Mutations in a nanobody designed against Lewinellaceae VacJ

The starting design was a 121-residue nanobody (VHH) that sat with all three complementarity-determining regions (CDRs) against a patch of helix and loop on its target, VacJ from Lewinellaceae. All structures and effects on binding described here were computed, and experiments would be needed to confirm them.

Target sequence: MDIFDINRYALILTPSTALLKWAISEQPELGEDIDLDDTADLATVFLLPDFAEMEEAEDWVEAHYATLLENLLEEWIADDNLWPDRFEYSHFEKYADYTLSNIVIDTVDASYDEEESD

Starting nanobody sequence: QVQLVETGGGLVQPGGSLRLSCTASGFRIQFYNMHWVRQAPGKGLEWLSGIDFKDDEKFYADSVKGRFTISRDNAKNTLYLQMNSLQPDDTAVYFCAKTPDSDSSGLMAYWGQGTQVTVSS

The predicted pose of the binder on its target:
């Protein structure tokens, strides 16, 4: 198995406990499938540019928080009439948890990915 | 448009209780700091209570702490003020208020027409 450092930042975006509780309040049957104490499989990974410093990755998140929040709300709060009429950073802070990693390793050969064109 | 409508006021004897409601339209109260204020006859506005968006923490002025309870029902888009142990000094028009944004400490971007509470024997 070859290991390839792809020179990208990874953003791991997870719905916060507040977002999950809100989603369950709108659709109670979700509560049967969600463990609020174990949310690791709810994360979405975004591959970000290769920043020189971690601070640049943090700045990217702050600059794009509204798009990231929209992505979460599209997944968890299907009725967009329930969304804020205008996204604010404090909404992202309440409803999203994230981490950044500057080491991303791809274990898949890039030639395989290039051959899968459909 | 943004609109706040307060109801539940009335005449009550000293020691009595009332529950005020504030129904919002044009926005969802879930995403904002929400407050109750009042204006006694011939006086300025007095802040009474607030509920914080970030952590849902509740705050009270010393004059009402222990007697009044703020709450909200996000599904009904309604803010409440349970008022117990009412005294003549609580006579006022009561208003709910919305801050301009989700983390603003400023009050009074929008407020309703108010509801009259009169405490009199």
């Amino acid at each position: 198995m070859d290991i390839f450092d792809i020179n990208r930042y990874a953003l791991i975006l997870t719905p916060s406990t507040a977002l999950l509780k809100w989603a369950i309040s709108e659709q109670p049957e979700l509560g049967e499938d969600i463990d609020l104490d174990d949310t690791a499989d709810l994360a979405t990974v975004f591959l970000l540019p290769d920043f020189a410093e971690m601070e640049e990755a943090e700045d990217w998140v702050e600059a794009h928080y509204a798009t990231l929040l929209e992505n979460l709300l599209e997944e968890w709060i299907a009725d967009d009439n329930l969304w804020p009429d205008r996204f604010e950073y404090s909404h992202f802070e309440k409803y999203a948890d994230y981490t950044l990693s500057n080491i991303v390793i791809d274990t898949v050969d890039a030639s395989y990915d290039e051959e899968e064109s459909d | 448009q943004v609109q706040l409508v307060e109801t539940g006021g009335g005449l009550v004897q000293p020691g009595g209780s009332l529950r005020l409601s504030c129904t919002a339209s044009g926005f969802r109260i879930q995403f904002y700091n929400m407050h109750w204020v009042r204006q006694a006859p011939g006086k300025g506005l007095e802040w009474l209570s607030g509920i914080d968006f970030k952590d849902d923490e509740k705050f009270y002025a010393d004059s009402v702490k222990g007697r009044f309870t703020i709450s909200r029902d996000n599904a009904k888009n309604t803010l409440y003020l349970q008022m117990n142990s009412l005294q003549p000094d609580d006579t006022a028009v009561y208003f709910c208020a919305k801050t301009p944004d989700s983390d603003s400490s400023g009050l009074m971007a929008y407020w309703g027409q108010g509801t009259q509470v009169t405490v009199s024997s």

Residues are numbered sequentially along each chain, without an antibody numbering scheme. In CDR1, F31 nestled among target residues W22, W83, P84, H91 and Y95. Nearby, R28 leaned on target L82, Q30 lay against target W22 and hydrogen-bonded to Y95, and Y32 hydrogen-bonded to target D85. In CDR2, F53 rested against target S90, H91, K94 and Y95, with a backbone hydrogen bond to K94, while D56 formed a salt bridge with the same lysine. In CDR3, S102 hydrogen-bonded to target E88 and S90 and touched H91, and D101 and D103 placed negative charge near the acidic target E88.

Each step mutated the best design so far, termed the template, and was compared with it.

In step 1, R28Y+F53V was predicted to weaken binding greatly. Binder R28 had covered target L82, and F53 had spanned target S90, H91, K94 and Y95, but the variant could not be placed reliably. Valine offers much less surface than phenylalanine, and tyrosine removes a positive charge, so either mutation could have been responsible.

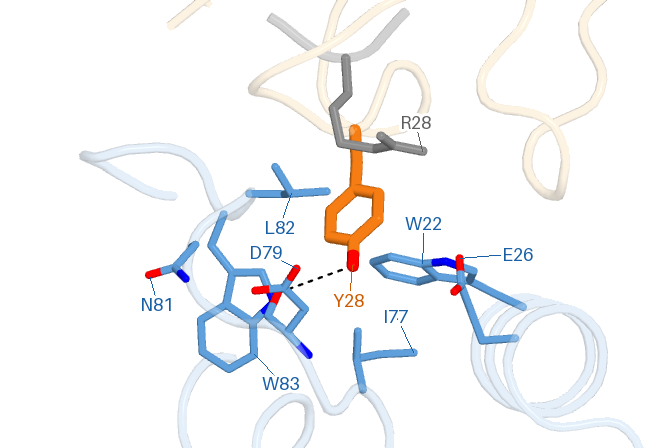
R28Y near target W22, N81, L82 and W83, with the old side chain in gray, the new one in orange and target residues in blue. In every panel, a dashed line is a polar contact in that particular model; a bond that most other predictions lack is treated as absent in the text.

In step 2, K54F was predicted to leave binding about the same. The binder's lysine had only grazed target K94, whereas phenylalanine lay against E93 and K94. A ring can rest along the carbon stems of such charged residues, but the added contact brought no clear benefit, and the starting design remained the template.

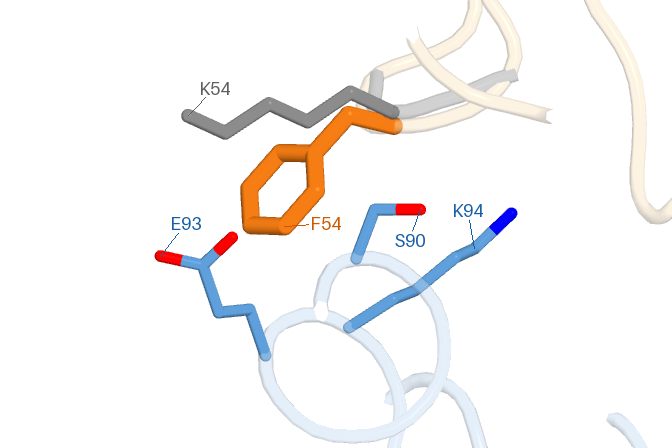
K54F beside target S90, E93 and K94.

Step 3, F31A+S102E, was predicted to weaken binding sharply, and it yielded no dependable model of the complex. Alanine removed the ring that had sat in the largely aromatic cluster around target W22 and W83. Glutamate put a longer, acidic side chain where serine had bonded to target E88 and S90. Both were plausible liabilities.

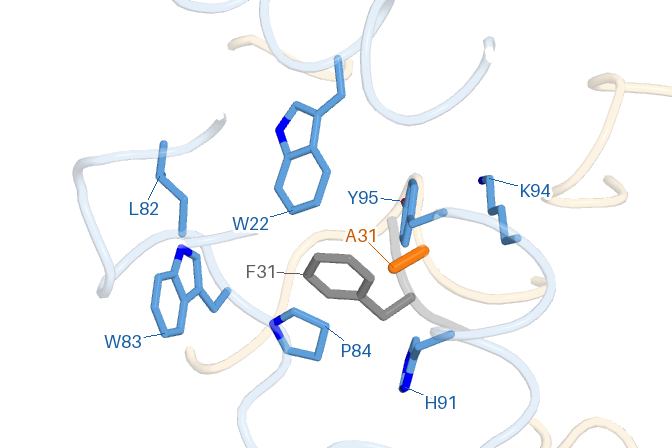
F31A among target W22, W83, P84, H91 and Y95.

D56W, made alone in step 4, was predicted to weaken binding greatly. The binder's aspartate had paired with target K94, and with tryptophan the nanobody's position became uncertain. This suggested that the site needed the negative charge, could not accommodate a large ring, or both.

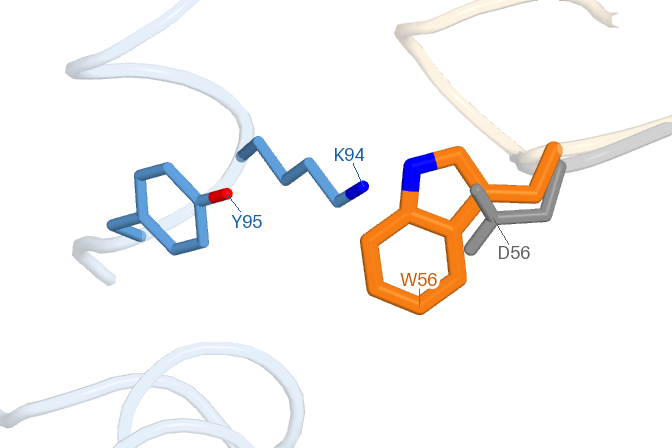
D56W near target K94 and Y95, with the variant laid onto the template's pose.

Step 5 combined F53L+D101N and was predicted to weaken binding by a wide margin. No reliable contacts could be assigned to the variant. Asparagine should have eased repulsion from target E88, so the loss of the binder's flat ring against target H91, K94 and Y95 was an appealing explanation, although the mutations were not separated.

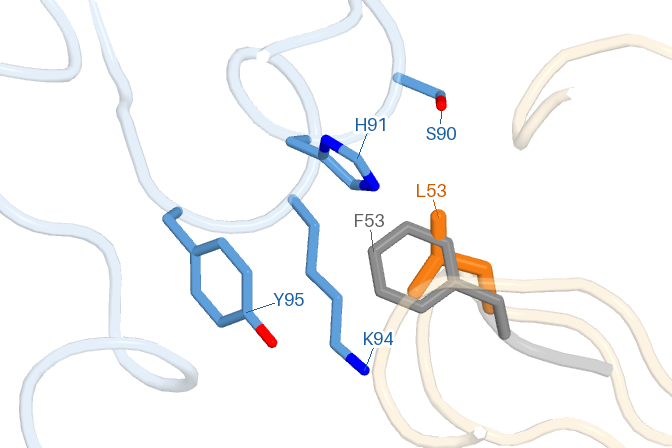
F53L against target S90, H91, K94 and Y95.

With F31D+D103Y in step 6, binding was predicted to weaken severely, and no trustworthy arrangement emerged. Tyrosine removed a like charge near target E88, but aspartate introduced a charge where the binder's ring had met target W22, W83 and P84. Burying a carboxylate among such groups is usually costly and may have outweighed any relief.

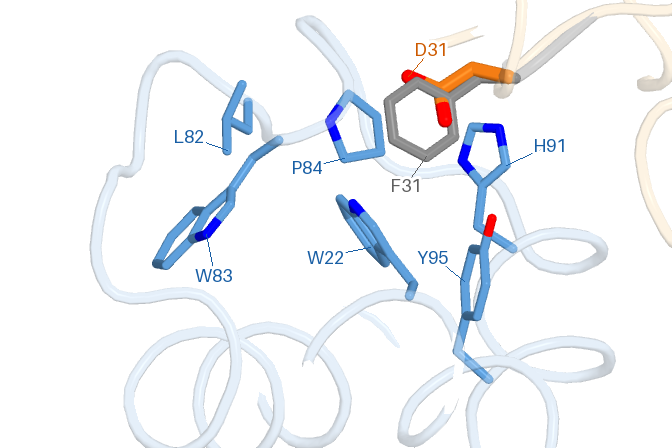
F31D among target W22, W83, P84, H91 and Y95, with the variant superimposed on the template's pose.

In step 7, the single mutation S102F was predicted to weaken binding greatly. Serine had fitted closely against target E88, S90 and H91, with a backbone hydrogen bond to E88, whereas the variant found no convincing position. The bulky ring probably kept CDR3 from approaching this surface.

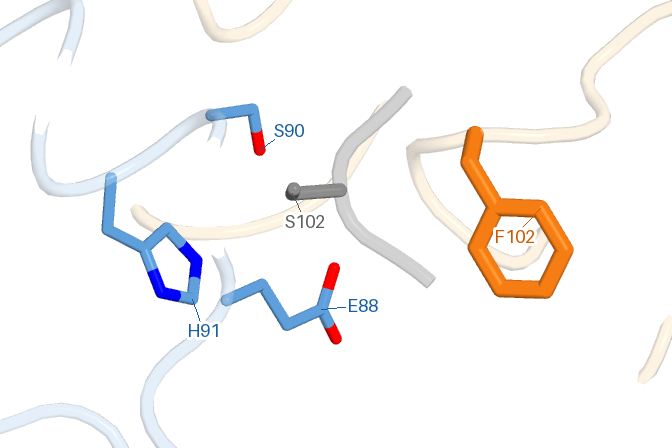
S102F near target E88, S90 and H91, with the variant overlaid on the template's pose.

Step 8, R28K+K54F, was predicted to strengthen binding. Where arginine had simply leaned on target L82, lysine contacted L82 and W83, hydrogen-bonded to the backbone of N81 and W83, and formed a salt bridge with D85. Its compact ammonium group appeared well suited to this cluster of oxygens. Binder F54 again lay along target E93 and K94. Elsewhere, binder Q30 lost its hydrogen bond to target Y95, and binder D103 was no longer close to target E88. Since K54F alone had been neutral, R28K was the likelier source of the gain. The double mutant became the template.

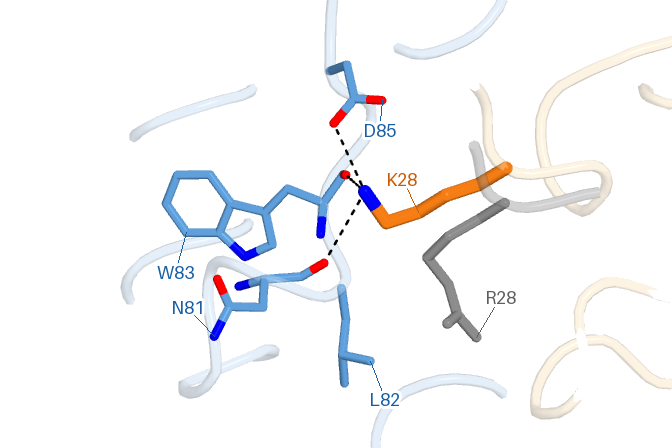
R28K beside target N81, L82, W83 and D85.

In step 9, Q30F+D103S was predicted to weaken binding drastically, leaving the docking uncertain. Binder Q30 had rested on target W22, while D103 had only brushed target S90. A rigid ring may have crowded CDR1, though a role for the aspartate in shaping CDR3 could not be excluded.

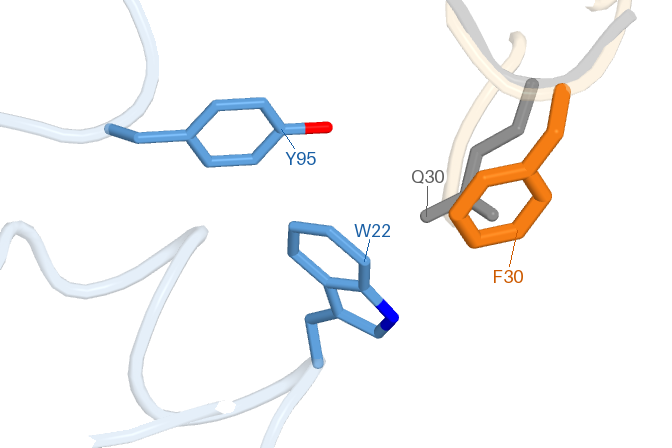
Q30F near target W22 and Y95.

K28I+S102T, in step 10, was predicted to weaken binding greatly. Isoleucine kept the contact with target L82 but could not supply lysine's hydrogen bonds or salt bridge. Threonine merely skimmed target E88, S90 and H91, without serine's hydrogen bonds, perhaps because its extra methyl group interfered. Binder Q30 regained its bond to target Y95, but binder F31 lost contact with target W83, and binder D56 its salt bridge to target K94. The disturbance thus reached beyond the mutated sites.

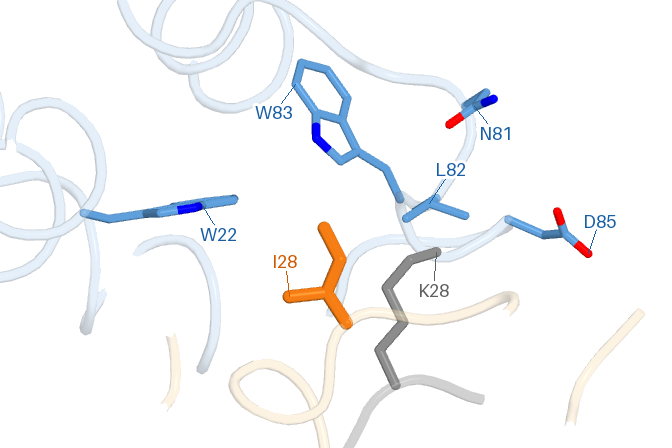
K28I near target N81, L82, W83 and D85.

Step 11 introduced Q30I+Y32S+F54Y, which was predicted to weaken binding severely. In the template, Q30 had met target W22, Y32 had lightly touched target R86, E88 and H91, and F54 had covered target E93 and K94. The variant could not be positioned with confidence, so the contacts did not reveal which mutation mattered.

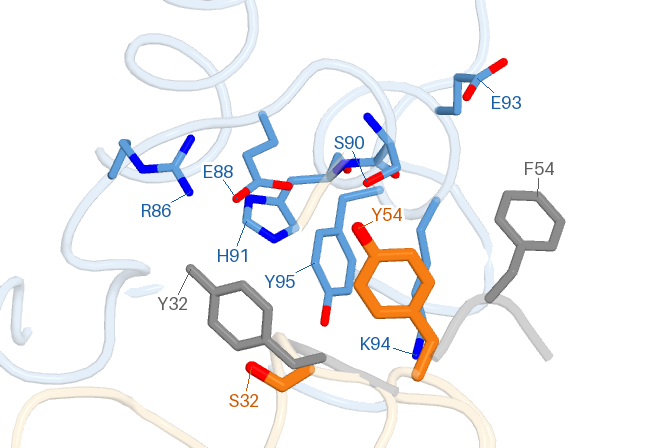
F54Y and Y32S near target R86, E88, H91, E93 and K94, with the variant laid onto the template's pose.

In step 12, M34V was predicted to strengthen binding. Neither residue at this CDR1 position made a persistent contact with the target, and binder K28 stopped resting against target W83 while keeping its hydrogen bonds. The contacts therefore did not explain the gain, although the shorter, branched valine may have altered how the loop was supported. M34V was carried into the template.

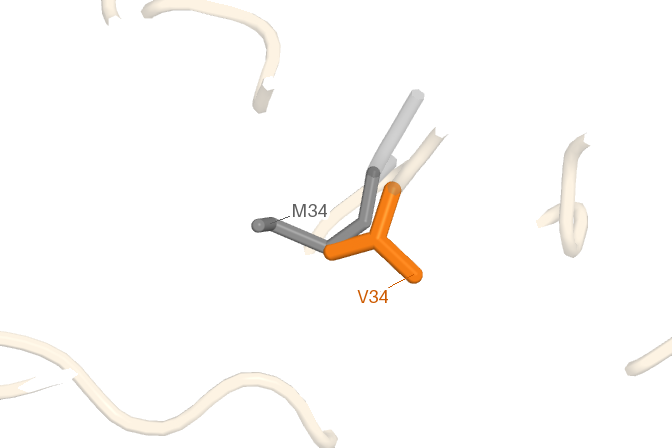
M34V in the binder, with no target residue close enough to be drawn.

Step 13, F54I+S102A+L107E, was predicted to have little effect on binding. Isoleucine gave up the ring's contact along target E93 and K94 and only grazed S90 and K94. Alanine lost serine's side-chain hydrogen bonds but kept the backbone bond to target E88 and lay against H91. Binder position 107 had no lasting target contact before or after. The mutations were either individually minor or offset one another, and the template was unchanged.

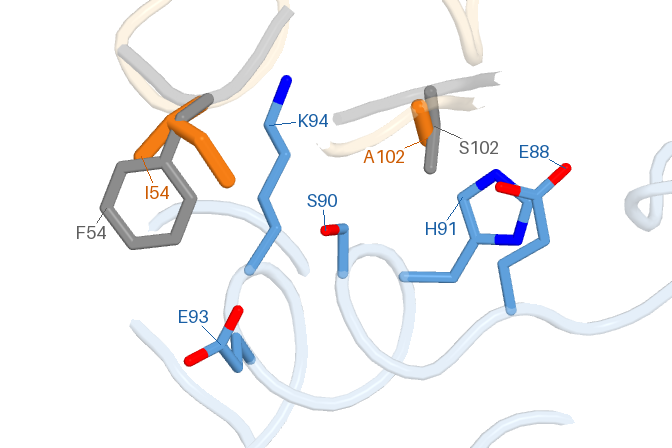
S102A and F54I near target E88, S90, H91, E93 and K94.

S102A alone, in step 14, was predicted to leave binding essentially unchanged. The hydroxyl's bonds to target E88 and S90 disappeared, while the backbone bond to E88 persisted. Taken with S102F, this suggested that small size mattered more here than the hydroxyl, whose bonds may only have replaced those it made with water. The template kept serine.

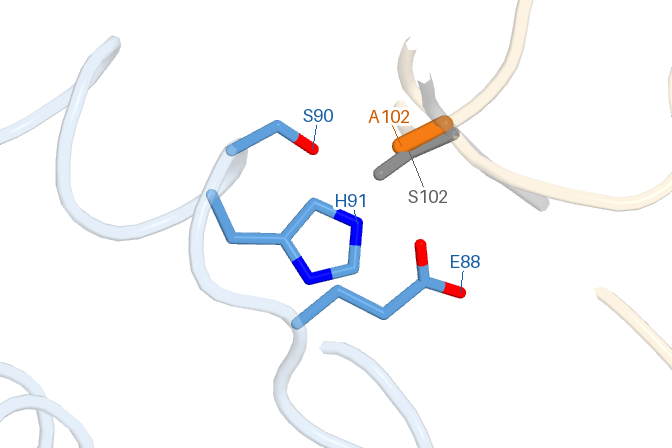
S102A beside target E88, S90 and H91.

In step 15, the reversion K28R was predicted to weaken binding. Arginine touched target L82 and hydrogen-bonded to its backbone, but lacked lysine's bonds to N81 and W83 and its salt bridge with D85. Binder Y32 also lost a hydrogen bond that it had by then formed with target E88. Positive charge alone seemed insufficient, with the shorter lysine placing it more favorably.

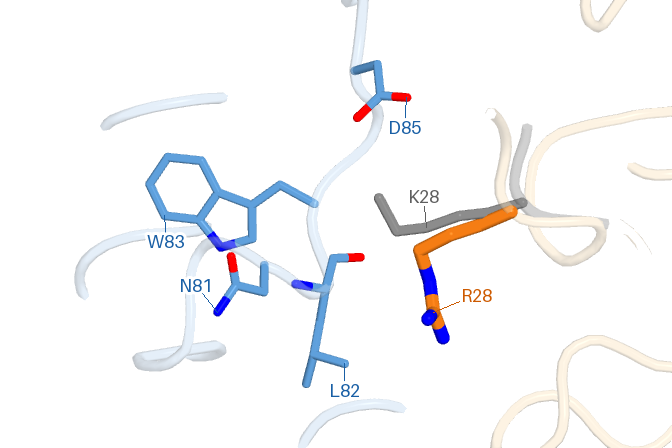
K28R beside target N81, L82, W83 and D85.

Step 16, Q30Y+F54E, was predicted to weaken binding greatly. Tyrosine exchanged glutamine's contact with target W22 for a hydrogen bond to the backbone of target L82. Glutamate lost the ring's contacts and scarcely reached target K94, despite their opposite charges. Binder framework residue R72 was no longer near that lysine, but this relief and the new bond apparently did not compensate for the lost packing.

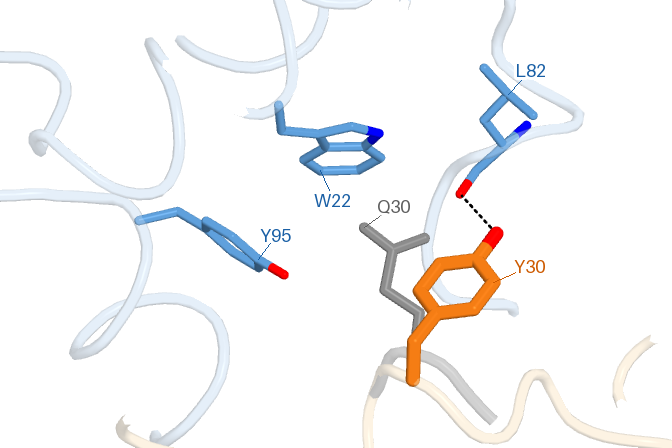
Q30Y near target W22, L82 and Y95.

In step 17, P100R+S102A+L107E was predicted to strengthen binding. Alanine gave up serine's side-chain bonds, retained the backbone bond to target E88 and settled against H91. Binder positions 100 and 107 made no stable target contact in either form, so the contacts left the gain largely unexplained. Replacing proline may have changed the shape of CDR3, but P100R was never tested alone. All three mutations entered the template.

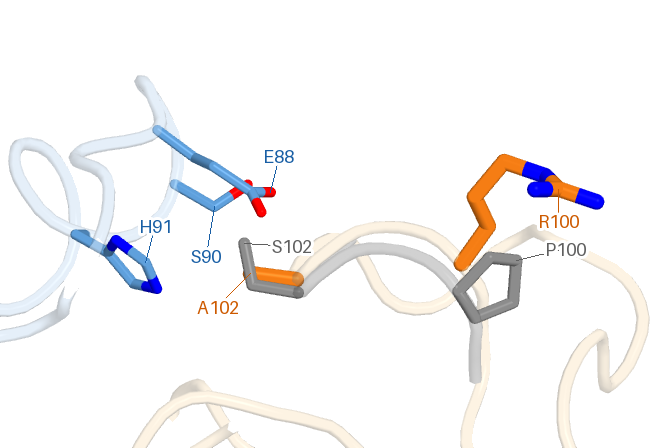
S102A and P100R with target E88, S90 and H91.

K28V+F54W+D56W, in step 18, was predicted to weaken binding sharply, and no reliable complex was obtained. Valine removed the amine that had engaged target N81, W83 and D85, while tryptophans replaced both the ring along target E93 and K94 and the acid paired with K94. Losing the charged partners on both sides of the interface was a likely cause, consistent with earlier steps.

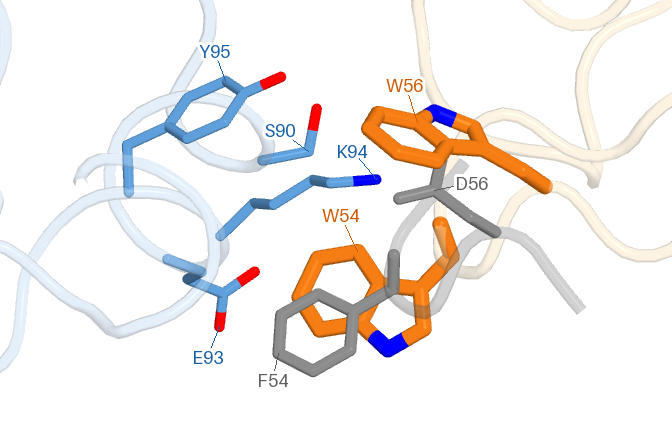
F54W and D56W near target S90, E93, K94 and Y95.

The best design was that of step 17, which carried R28K+M34V+K54F+P100R+S102A+L107E. It was predicted to bind far more strongly than the starting design, and its interface was modelled with confidence.

Final nanobody sequence: QVQLVETGGGLVQPGGSLRLSCTASGFKIQFYNVHWVRQAPGKGLEWLSGIDFFDDEKFYADSVKGRFTISRDNAKNTLYLQMNSLQPDDTAVYFCAKTRDADSSGEMAYWGQGTQVTVSS

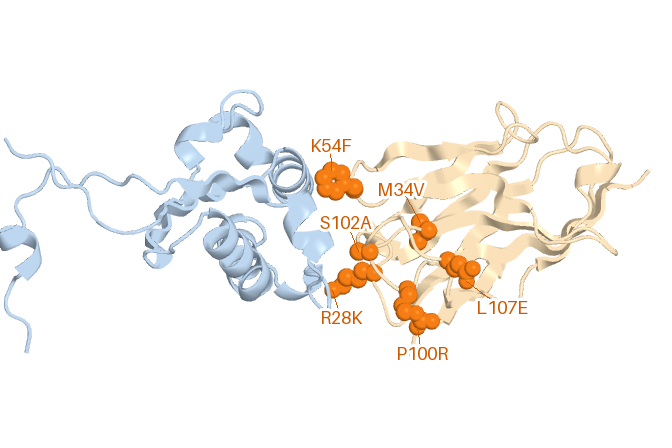
The whole final complex, with the target in pale blue, the binder in pale orange and side chains that differ from the start as orange spheres.

Overall, the predictions favored an aromatic center flanked by complementary charges. Binder F31 occupied the cluster of target W22, W83, P84, H91 and Y95, and binder F53 covered the adjacent helix. Every variant lacking either ring fared far worse, though each also carried another mutation. Single mutations gave firmer support for the flanks: lysine at binder position 28, facing target D85 and the nearby backbone, and aspartate at 56, facing target K94. Binder position 102 favored a small residue, serine or alanine, that preserved the backbone bond to target E88.

Binder Q30 was best retained against target W22, on the evidence of combined mutations, whereas position 54 tolerated lysine, phenylalanine and, in one combination, isoleucine. Valine at binder position 34 and the combined CDR3 mutations improved predicted binding with little new target contact. The predictions argued against bulky rings at binder positions 56 and 102, against shrinking or charging the central phenylalanines, and against replacing K28, even with arginine.